This site asks a binder to cover exposed hydrophobic side chains while accommodating the carboxylates beside them, which are costly to bury without hydrogen-bond partners. The target is an acyl carrier protein from Actinomycetes, and the binder is an antibody Fv. Every structure and binding effect described here comes from computational prediction, not measurement.

Target sequence: MTFDAVFTGVLRRRLPLLGAGEDLPSDRTLADLGLDSLNAVELLFELEDALGVALPDDALRAENFQSADSLWRTVEAARSGSAADGAADNEADREDAA

Starting Fv: VH: DVQLQESGPSLVKPSQTLSLTCSVTGDSVSSQSWSWIRKFPGNRLEYMGFVSYSGGAFYNPSLKSRISITRDTSKNQYYLDLNSVTTEDTATYYCANGAYYYWGQGTLVTVSA VL: DIVLTQSPATLSVTPGNSVSLSCRASQSVSSALHWYQQKSHESPRLLIKYAKHLMSGIPSRFSGSGSGTDFTLSINSVETEDFGMYFCQQNYDFHWTFGGGTKLEIK

A model of the two together, with the target as the first chain:
Amino acid sequence: MTFDAVFTGVLRRRLPLLGAGEDLPSDRTLADLGLDSLNAVELLFELEDALGVALPDDALRAENFQSADSLWRTVEAARSGSAADGAADNEADREDAA
Amino acid sequence: DVQLQESGPSLVKPSQTLSLTCSVTGDSVSSQSWSWIRKFPGNRLEYMGFVSYSGGAFYNPSLKSRISITRDTSKNQYYLDLNSVTTEDTATYYCANGAYYYWGQGTLVTVSA
Amino acid sequence: DIVLTQSPATLSVTPGNSVSLSCRASQSVSSALHWYQQKSHESPRLLIKYAKHLMSGIPSRFSGSGSGTDFTLSINSVETEDFGMYFCQQNYDFHWTFGGGTKLEIK
Repeated sequence: MTFDAVFTGVLRRRLPLLGAGEDLPSDRTLADLGLDSLNAVELLFELEDALGVALPDDALRAENFQSADSLWRTVEAARSGSAADGAADNEADREDAA
Repeated sequence: DVQLQESGPSLVKPSQTLSLTCSVTGDSVSSQSWSWIRKFPGNRLEYMGFVSYSGGAFYNPSLKSRISITRDTSKNQYYLDLNSVTTEDTATYYCANGAYYYWGQGTLVTVSA
Repeated sequence: DIVLTQSPATLSVTPGNSVSLSCRASQSVSSALHWYQQKSHESPRLLIKYAKHLMSGIPSRFSGSGSGTDFTLSINSVETEDFGMYFCQQNYDFHWTFGGGTKLEIK
């Protein structure tokens, strides 16, 4: 699976345990690569900005951040899913990700 | 080097809103994420939340109904508002950057009638 | 919520001796466990991120180990400047928590 270059660049910056020059694995557990919940929240905000998408309030869930594959599917679902009416990022709903 | 300085009241009455300011020098408040952390009497630390470099905020779920963290890029400051305080909110409040390399010196806020 | 239990609560040591501080998580936090030092009248300082990655400027006598639920901060040959409080913190889940701390004091 080939990821969008913008997505890959943003995600790599949030994986402090991914080795320099190491390819971004598509199905490894991102937590093992150092994606903690701080980085996950900031990553979500960066992806919205970089990809021009509005992610739904429930995007801050651990299962969506399991792997690069699961995160990319979350981004793709937001582009085609029921998030069509939400342009503004709602900070209150994003607080409850768990 | 980045420096952070907390400012605000040292005494707040119960049921009021605690409002603190963090002034940032040596970096733009829009260049990274900025956090609030507090330390209770008895040395217990609690992470409160942060404002992202993009302007979005994230809050510790235990505070979600009462907390607001905002920023003002023109003043290079970010803010904590904690509503409906009780004596249990008495703590030393710290501002810090998202990577936690730079912390303010802390400001003690006492909630007392 | 993920509870972090630090032990011992107080550790008395003569400078020059080595110590280990324990942090145990109530469920796995993978590597998302960080160690802070706070000396009297100072702000907390991040010593180690992601269980074992020593922060720039922290003396090499500090090291961290562990993954999952059991974590250790080790200080080889404690120096007088090392006395103070040590906290572990997890941000694996979205409700971040700190341990209760270990006080390192002179024997």

Binder residues carry H: or L: for the heavy or light chain, and target residues have no prefix. Numbering is sequential along each chain rather than following an antibody scheme. Each step edits the parent sequence, the best design up to that point.

## Step 1: CDR-H2

The edits are H:Tyr53Lys and H:Ser54Lys. The tyrosine lies against Glu46 and hydrogen-bonds to it, while the serine grazes Phe45. Relative to the parent sequence, predicted binding improves, and both edits are kept.

H:Lys54 forms a salt bridge with Asp49, and H:Lys53 makes a backbone hydrogen bond to Glu42. L:Tyr92 also gains contact with Ala31. Positive charge plausibly suits this acidic stretch, though neither lysine can be credited separately.

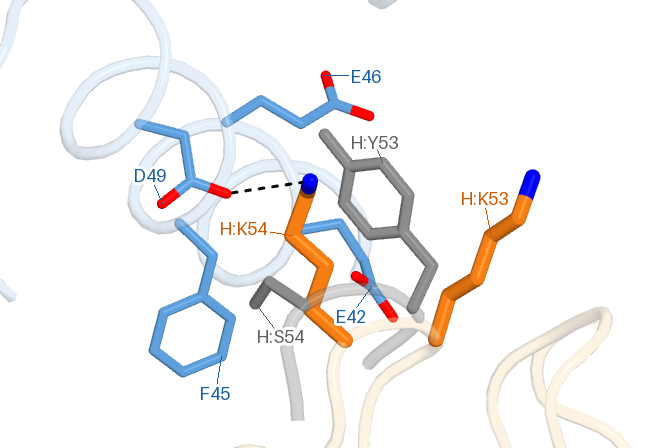
H:Tyr53Lys and H:Ser54Lys near Glu42, Phe45, Glu46 and Asp49, with old side chains gray, new ones orange and target residues blue. Each close-up shows one of several predicted models, with close polar atoms joined by dashes; the description keeps to bonds found in a majority of the models.

## Step 2: CDR-L3

L:Phe94Glu replaces a ring that rests against Ser37, Val41, Leu60, Arg61 and Phe65. Against the target, this makes for a worse predicted binder, and the phenylalanine stays.

The complex cannot be modelled reliably. A carboxylate is probably a poor substitute on this largely hydrophobic patch, even with Arg61 nearby.

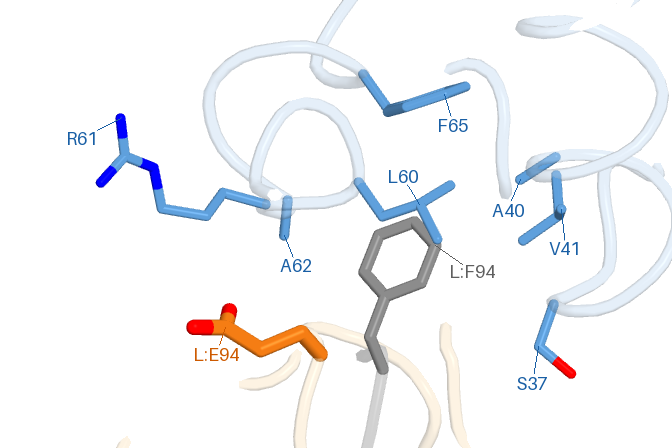
L:Phe94Glu with Ser37, Val41, Leu60, Arg61 and Phe65.

## Step 3: CDR-H2 and CDR-L1

H:Phe58Glu removes a ring lying on Val41 and Leu60, and L:Ala32Ile enlarges a residue that just reaches Asp36. The sequence containing both is predicted to bind more tightly and becomes the parent sequence.

L:Ile32 sits against Ala31 and Asp36, and L:Ser30 gains a hydrogen bond to the Ala31 backbone. H:Glu58 only brushes Val41 and Leu60. L:Tyr50 loses its bond to the Gly34 backbone, and L:Phe94 leaves Arg61 and Phe65. A closer fit around Ala31 may outweigh these losses.

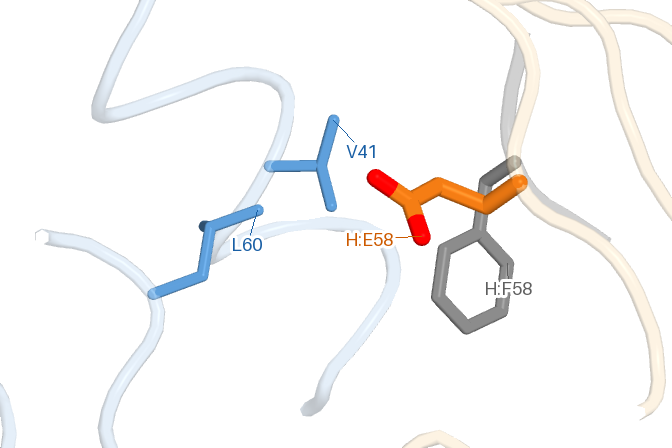
H:Phe58Glu beside Val41 and Leu60, with the old binder overlaid on the new pose.

## Step 4: Both chains

This step combines H:Ser33Asp, H:Gly56Leu, L:Ser30Leu and L:Tyr92Ser. H:Ser33 lightly touches Leu38 and Glu42, and H:Gly56 has no consistent contact. L:Ser30 hydrogen-bonds to Asp32 and the backbone of Ala31, which L:Tyr92 also contacts. Predicted binding deteriorates sharply, so all are discarded.

H:Leu56 reaches Phe45, but H:Asp33 brings negative charge close to Glu42. L:Leu30 keeps the Ala31 contact without the hydrogen bonds, and L:Ser92 merely skims Ser37. Repulsion and lost polar contacts both probably contribute.

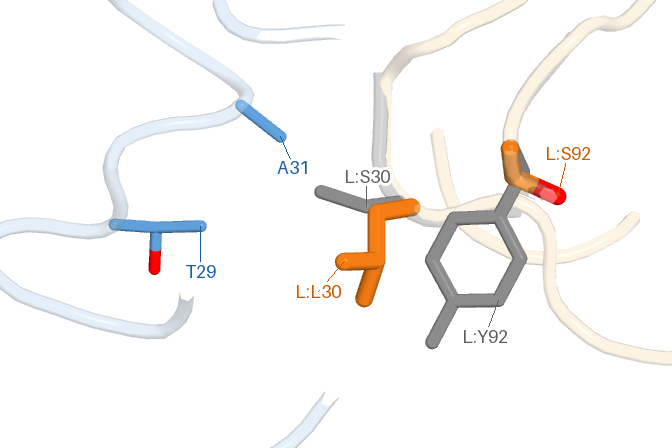
L:Ser30Leu and L:Tyr92Ser near Thr29 and Ala31, with the old binder overlaid on the new pose.

## Step 5: CDR-H2 and CDR-L3

H:Lys54Ser changes a residue that contacts Phe45 and pairs with Asp49. L:Trp96Tyr changes one that hydrogen-bonds to Ser37 and leans on Leu38. Together they make for a much worse binder in the prediction, and neither is retained.

No dependable pose emerges. Serine cannot form the salt bridge, and tyrosine may not match the indole's combination of shape and hydrogen-bond geometry. Either change could be responsible.

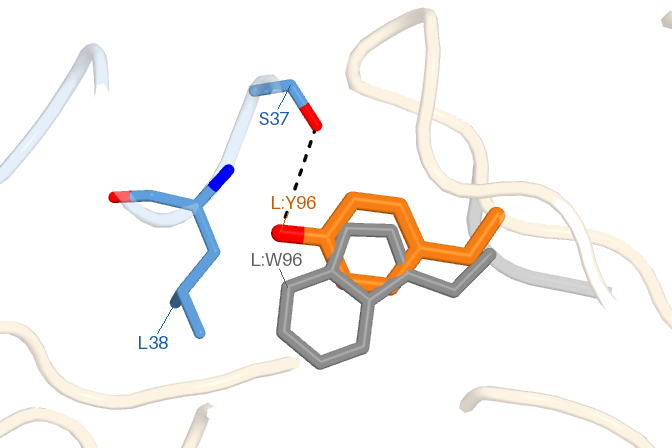
L:Trp96Tyr with Ser37 and Leu38.

## Step 6: CDR-H3 and CDR-L3

The edits are H:Gly98Leu and L:Phe94Ile. The glycine is in marginal contact with Leu38, and the phenylalanine covers Ser37, Val41 and Leu60. This sequence is expected to bind far more loosely and is set aside.

H:Leu98 meets Leu38, but H:Phe50 loses that contact and H:Lys53 loses its backbone bond to Glu42. L:Ile94 only grazes Ser37 and Val41. The leucine may crowd the interface, while isoleucine seems to lack the ring's reach.

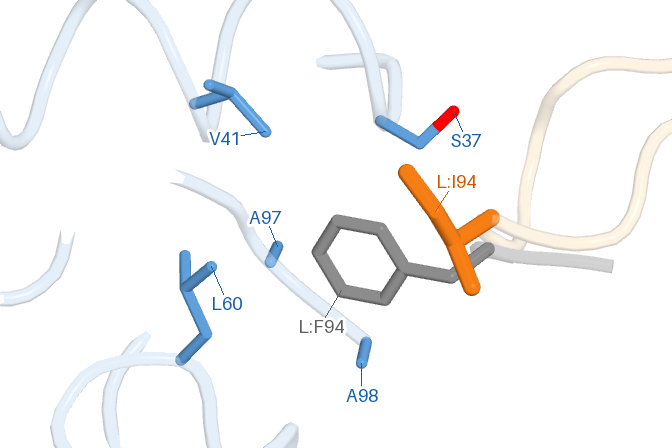
L:Phe94Ile with Ser37, Val41 and Leu60.

## Step 7: CDR-L3

L:Asn91Ser shortens a residue that sits against Asp36, hydrogen-bonds to it, and bonds to Ser37 through its backbone. Relative to the parent sequence, computed binding deteriorates greatly, and the asparagine stays.

Serine keeps the same contacts, so these do not explain the loss. The visible change is at L:Tyr50, which trades its hydrogen bond to Asp36 for one to the Gly34 backbone. Asparagine may help organize the donors around Asp36.

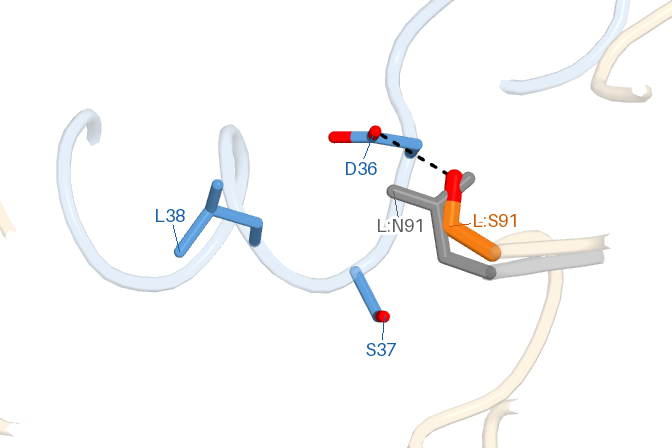
L:Asn91Ser with Asp36, Ser37 and Leu38.

## Step 8: CDR-H3

H:Ala99Asp adds a charge at a position that scarcely touches Leu38. Against the target, it makes for a better predicted binder and is carried forward.

The aspartate has the same faint contact with Leu38, so the contacts offer no explanation for the gain.

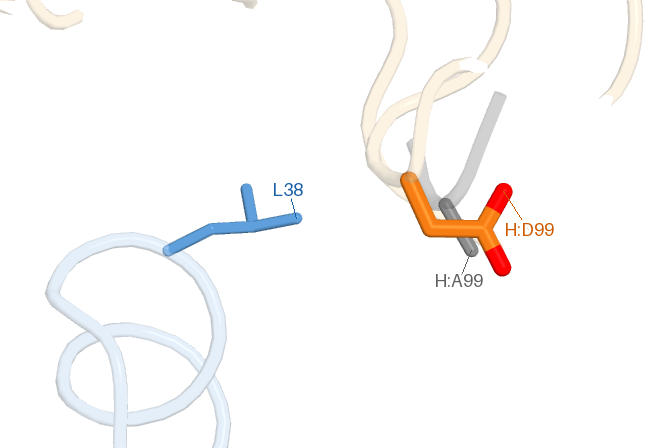
H:Ala99Asp beside Leu38.

## Step 9: CDR-L3

L:Asn91Ser is applied again, now alongside H:Asp99, with the asparagine still engaging Asp36 and Ser37. The sequence containing it is predicted to bind more loosely, and the parent sequence stands.

Serine again preserves the local contacts while L:Tyr50 switches from Asp36 to Gly34. The penalty is smaller here, but its recurrence supports a preference for asparagine.

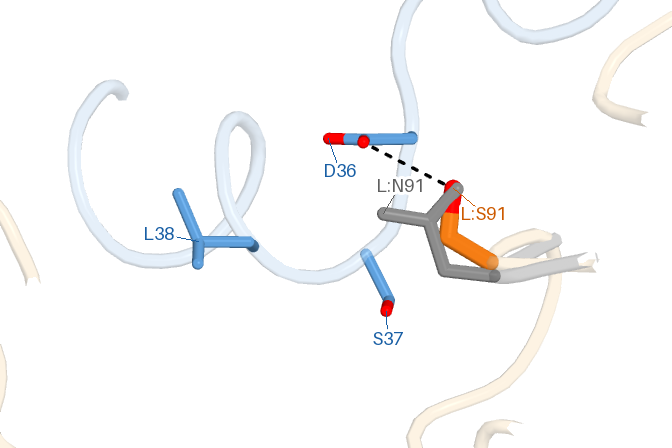
L:Asn91Ser with Asp36, Ser37 and Leu38.

## Step 10: Both chains

The edits are H:Ser52Ala, H:Lys54His, H:Tyr101Glu and L:Phe94Tyr. H:Ser52 brushes Val41, Glu42 and Phe45, H:Lys54 now just rests on Phe45, and H:Tyr101 has no consistent contact. L:Phe94 covers Ser37, Val41 and Leu60. Predicted binding improves, and all are kept.

H:His54 stays on Phe45 and adds a hydrogen bond to Glu42. L:Tyr94 contacts Ser37, Val41 and Arg61, and H:Glu58 gains a salt bridge with Arg61, although H:Lys53 loses one with Glu46. H:Ala52 remains marginal and H:Glu101 makes no steady contact. The new polar pairings plausibly account for the gain, but no edit is isolated.

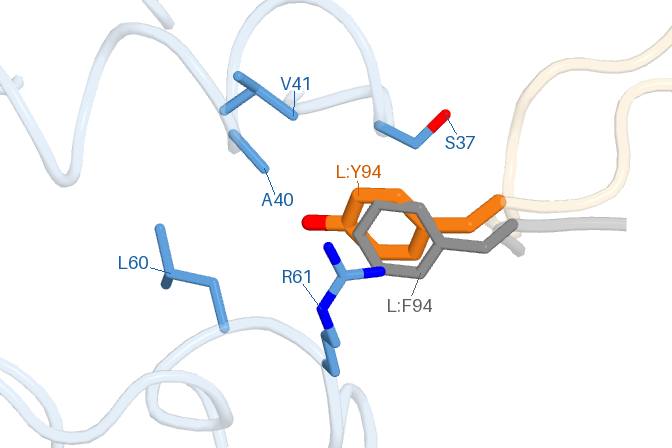
L:Phe94Tyr with Ser37, Val41, Leu60 and Arg61.

## Step 11: CDR-H3 and CDR-L2

H:Gly98His enlarges the glycine near Leu38. L:Tyr50Lys replaces a ring that spans Pro16, Leu17 and Gly34 and hydrogen-bonds to Asp36. The pair makes for a far worse modelled binder and is dropped.

L:Lys50 forms a salt bridge with Asp36 and bonds to the Gly34 backbone, but leaves Pro16 and Leu17. H:His98 contacts Leu38, and L:Tyr94 gains Leu60. Meanwhile H:His54 loses its bond to Glu42, and H:Glu58 loses Val41 and Arg61. The new contacts apparently cannot repay the lost ring packing and heavy-chain pairings.

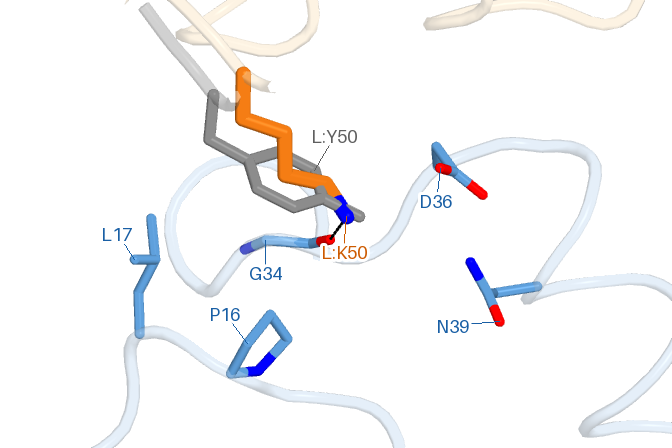
L:Tyr50Lys with Pro16, Leu17, Gly34 and Asp36.

## Step 12: CDR-H1 and CDR-L2

H:Ser33Phe replaces a serine now hydrogen-bonded to Glu42, and L:Tyr50His alters the ring contacting Pro16, Leu17, Gly34 and Asp36. This sequence is predicted to bind much more loosely and is not retained.

H:Phe33 lies against Leu38, Val41 and Glu42, while H:Phe50 loses Val41. Glu42 gains a salt bridge from H:Lys53 but loses its hydrogen bonds to H:33, H:His54 and the H:Lys53 backbone. L:His50 hardly reaches Pro16, Gly34 or Asp36. Bulk at H:33 probably disturbs the bonding around Glu42, while histidine seems too small at L:50.

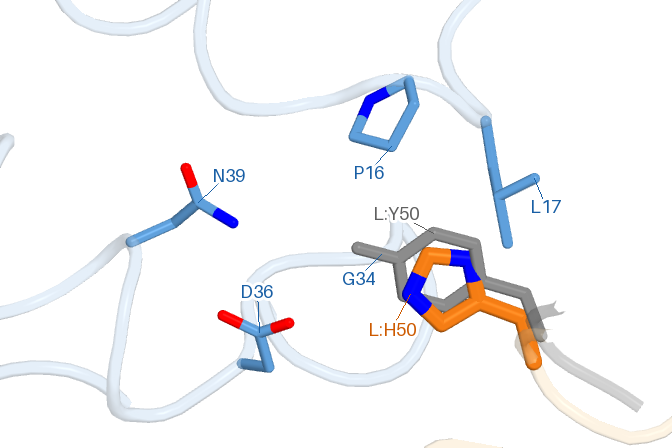
L:Tyr50His with Pro16, Leu17, Gly34 and Asp36.

## Step 13: CDR-H2

H:Glu58Trp replaces the glutamate that touches Val41 and pairs with Arg61. Relative to the parent sequence, predicted binding deteriorates, so the glutamate stays.

The pose shifts, and the tryptophan finds no stable contact. L:Tyr94 leaves Arg61 and bonds to the Leu60 backbone, and H:His54 loses its bond to Glu42. This single edit suggests that the charge pair helps hold the binder's orientation, although the indole's size may also matter.

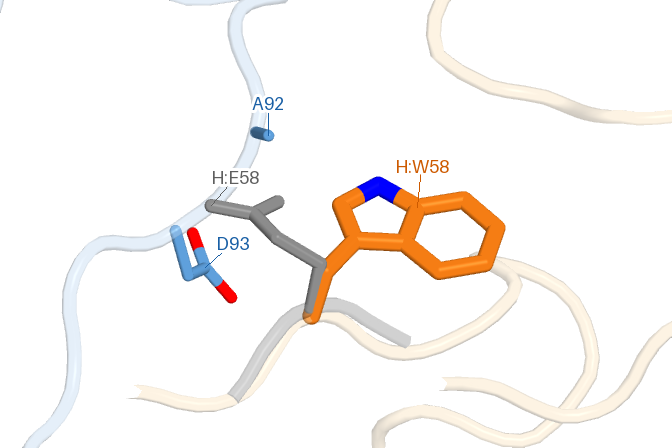
H:Glu58Trp with target Ala92 and Asp93, the old binder overlaid on the new pose.

## Step 14: Both chains

The edits are H:Gly98Arg, L:Ser30Asp, L:Ile32Ser and L:Tyr92Phe. The glycine skims Leu38, and the light-chain residues all contact Ala31. L:Ser30 also hydrogen-bonds to Asp32 and the Ala31 backbone, and L:Ile32 touches Asp36. The combination makes for a much worse predicted binder and is discarded.

The pose is too uncertain to read. L:Asp30 could repel Asp32, L:Ser32 offers less packing surface, and H:Arg98 may not fit.

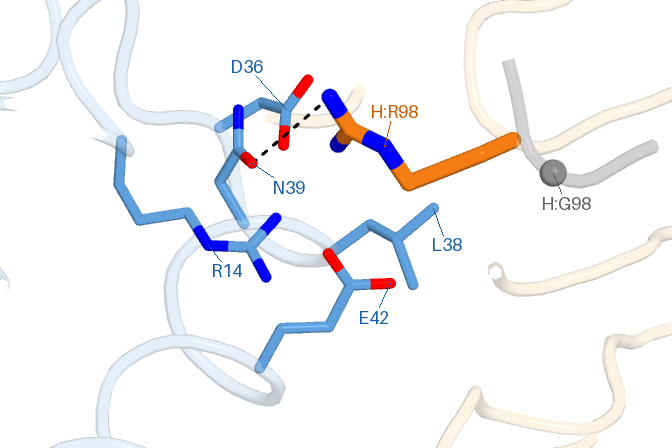
H:Gly98Arg with Arg14, Asp36, Leu38, Asn39 and Glu42.

## Step 15: Both chains

This step combines H:Ala52Gly, L:Ile32Val, L:Asn91Phe and L:Tyr92Met. The alanine grazes Val41 and Glu42, the isoleucine contacts Ala31 and Asp36, the asparagine bonds to Asp36 and Ser37, and the tyrosine rests on Ala31. The resulting sequence is expected to bind far more loosely and is set aside.

No trustworthy pose is obtained. L:Phe91 is a plausible cause because its bulky ring cannot donate a hydrogen bond to Asp36, but the other edits may contribute.

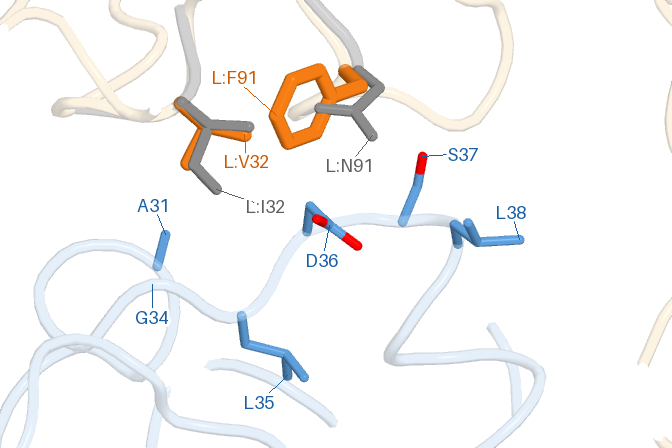
L:Asn91Phe and L:Ile32Val with Ala31, Asp36, Ser37 and Leu38.

## What the target wants

The best design is the one from step 10, which has a confidently modelled interface and far better predicted binding than the start. It carries H:Ser52Ala, H:Tyr53Lys, H:Ser54His, H:Phe58Glu, H:Ala99Asp, H:Tyr101Glu, L:Ala32Ile and L:Phe94Tyr.

Final Fv: VH: DVQLQESGPSLVKPSQTLSLTCSVTGDSVSSQSWSWIRKFPGNRLEYMGFVAKHGGAEYNPSLKSRISITRDTSKNQYYLDLNSVTTEDTATYYCANGDYEYWGQGTLVTVSA VL: DIVLTQSPATLSVTPGNSVSLSCRASQSVSSILHWYQQKSHESPRLLIKYAKHLMSGIPSRFSGSGSGTDFTLSINSVETEDFGMYFCQQNYDYHWTFGGGTKLEIK

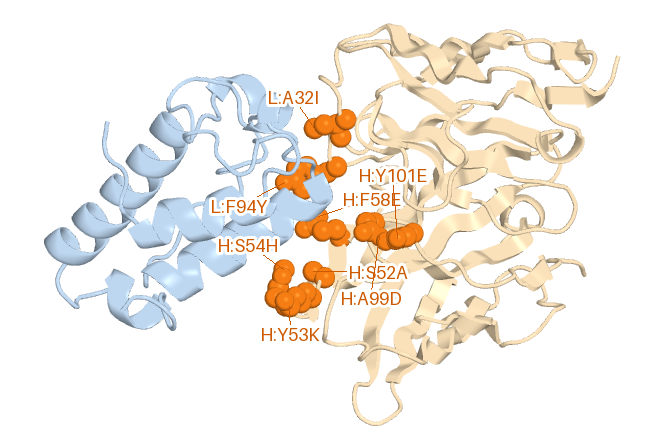
The final complex, with the target pale blue, the binder pale orange and side chains that differ from the start as orange spheres.

The predictions favor hydrogen-bond donors at the target's carboxylates: L:Ser30 for Asp32, L:Asn91 and L:Tyr50 for Asp36, and H:Ser33, H:His54 and the H:Lys53 backbone for Glu42. Arg61 suits an acidic partner at H:58. Aspartate is also favored at H:99, for no evident structural reason.

On the hydrophobic surface, they favor aromatic rings: L:Tyr50 over Pro16 and Leu17, H:Phe50 and L:Trp96 against Leu38, and phenylalanine or tyrosine at L:94 on Val41. L:Ile32 and L:Tyr92 cover Ala31, while L:Trp96 and the CDR-L3 backbone hydrogen-bond to Ser37.

The clearest changes to avoid are serine at L:91, glutamate at L:94 and tryptophan at H:58, each tested alone. Evidence from combined edits also argues, less firmly, against enlarging H:Gly98, replacing L:Tyr50, or putting acidic or bulky side chains at H:33 and L:30.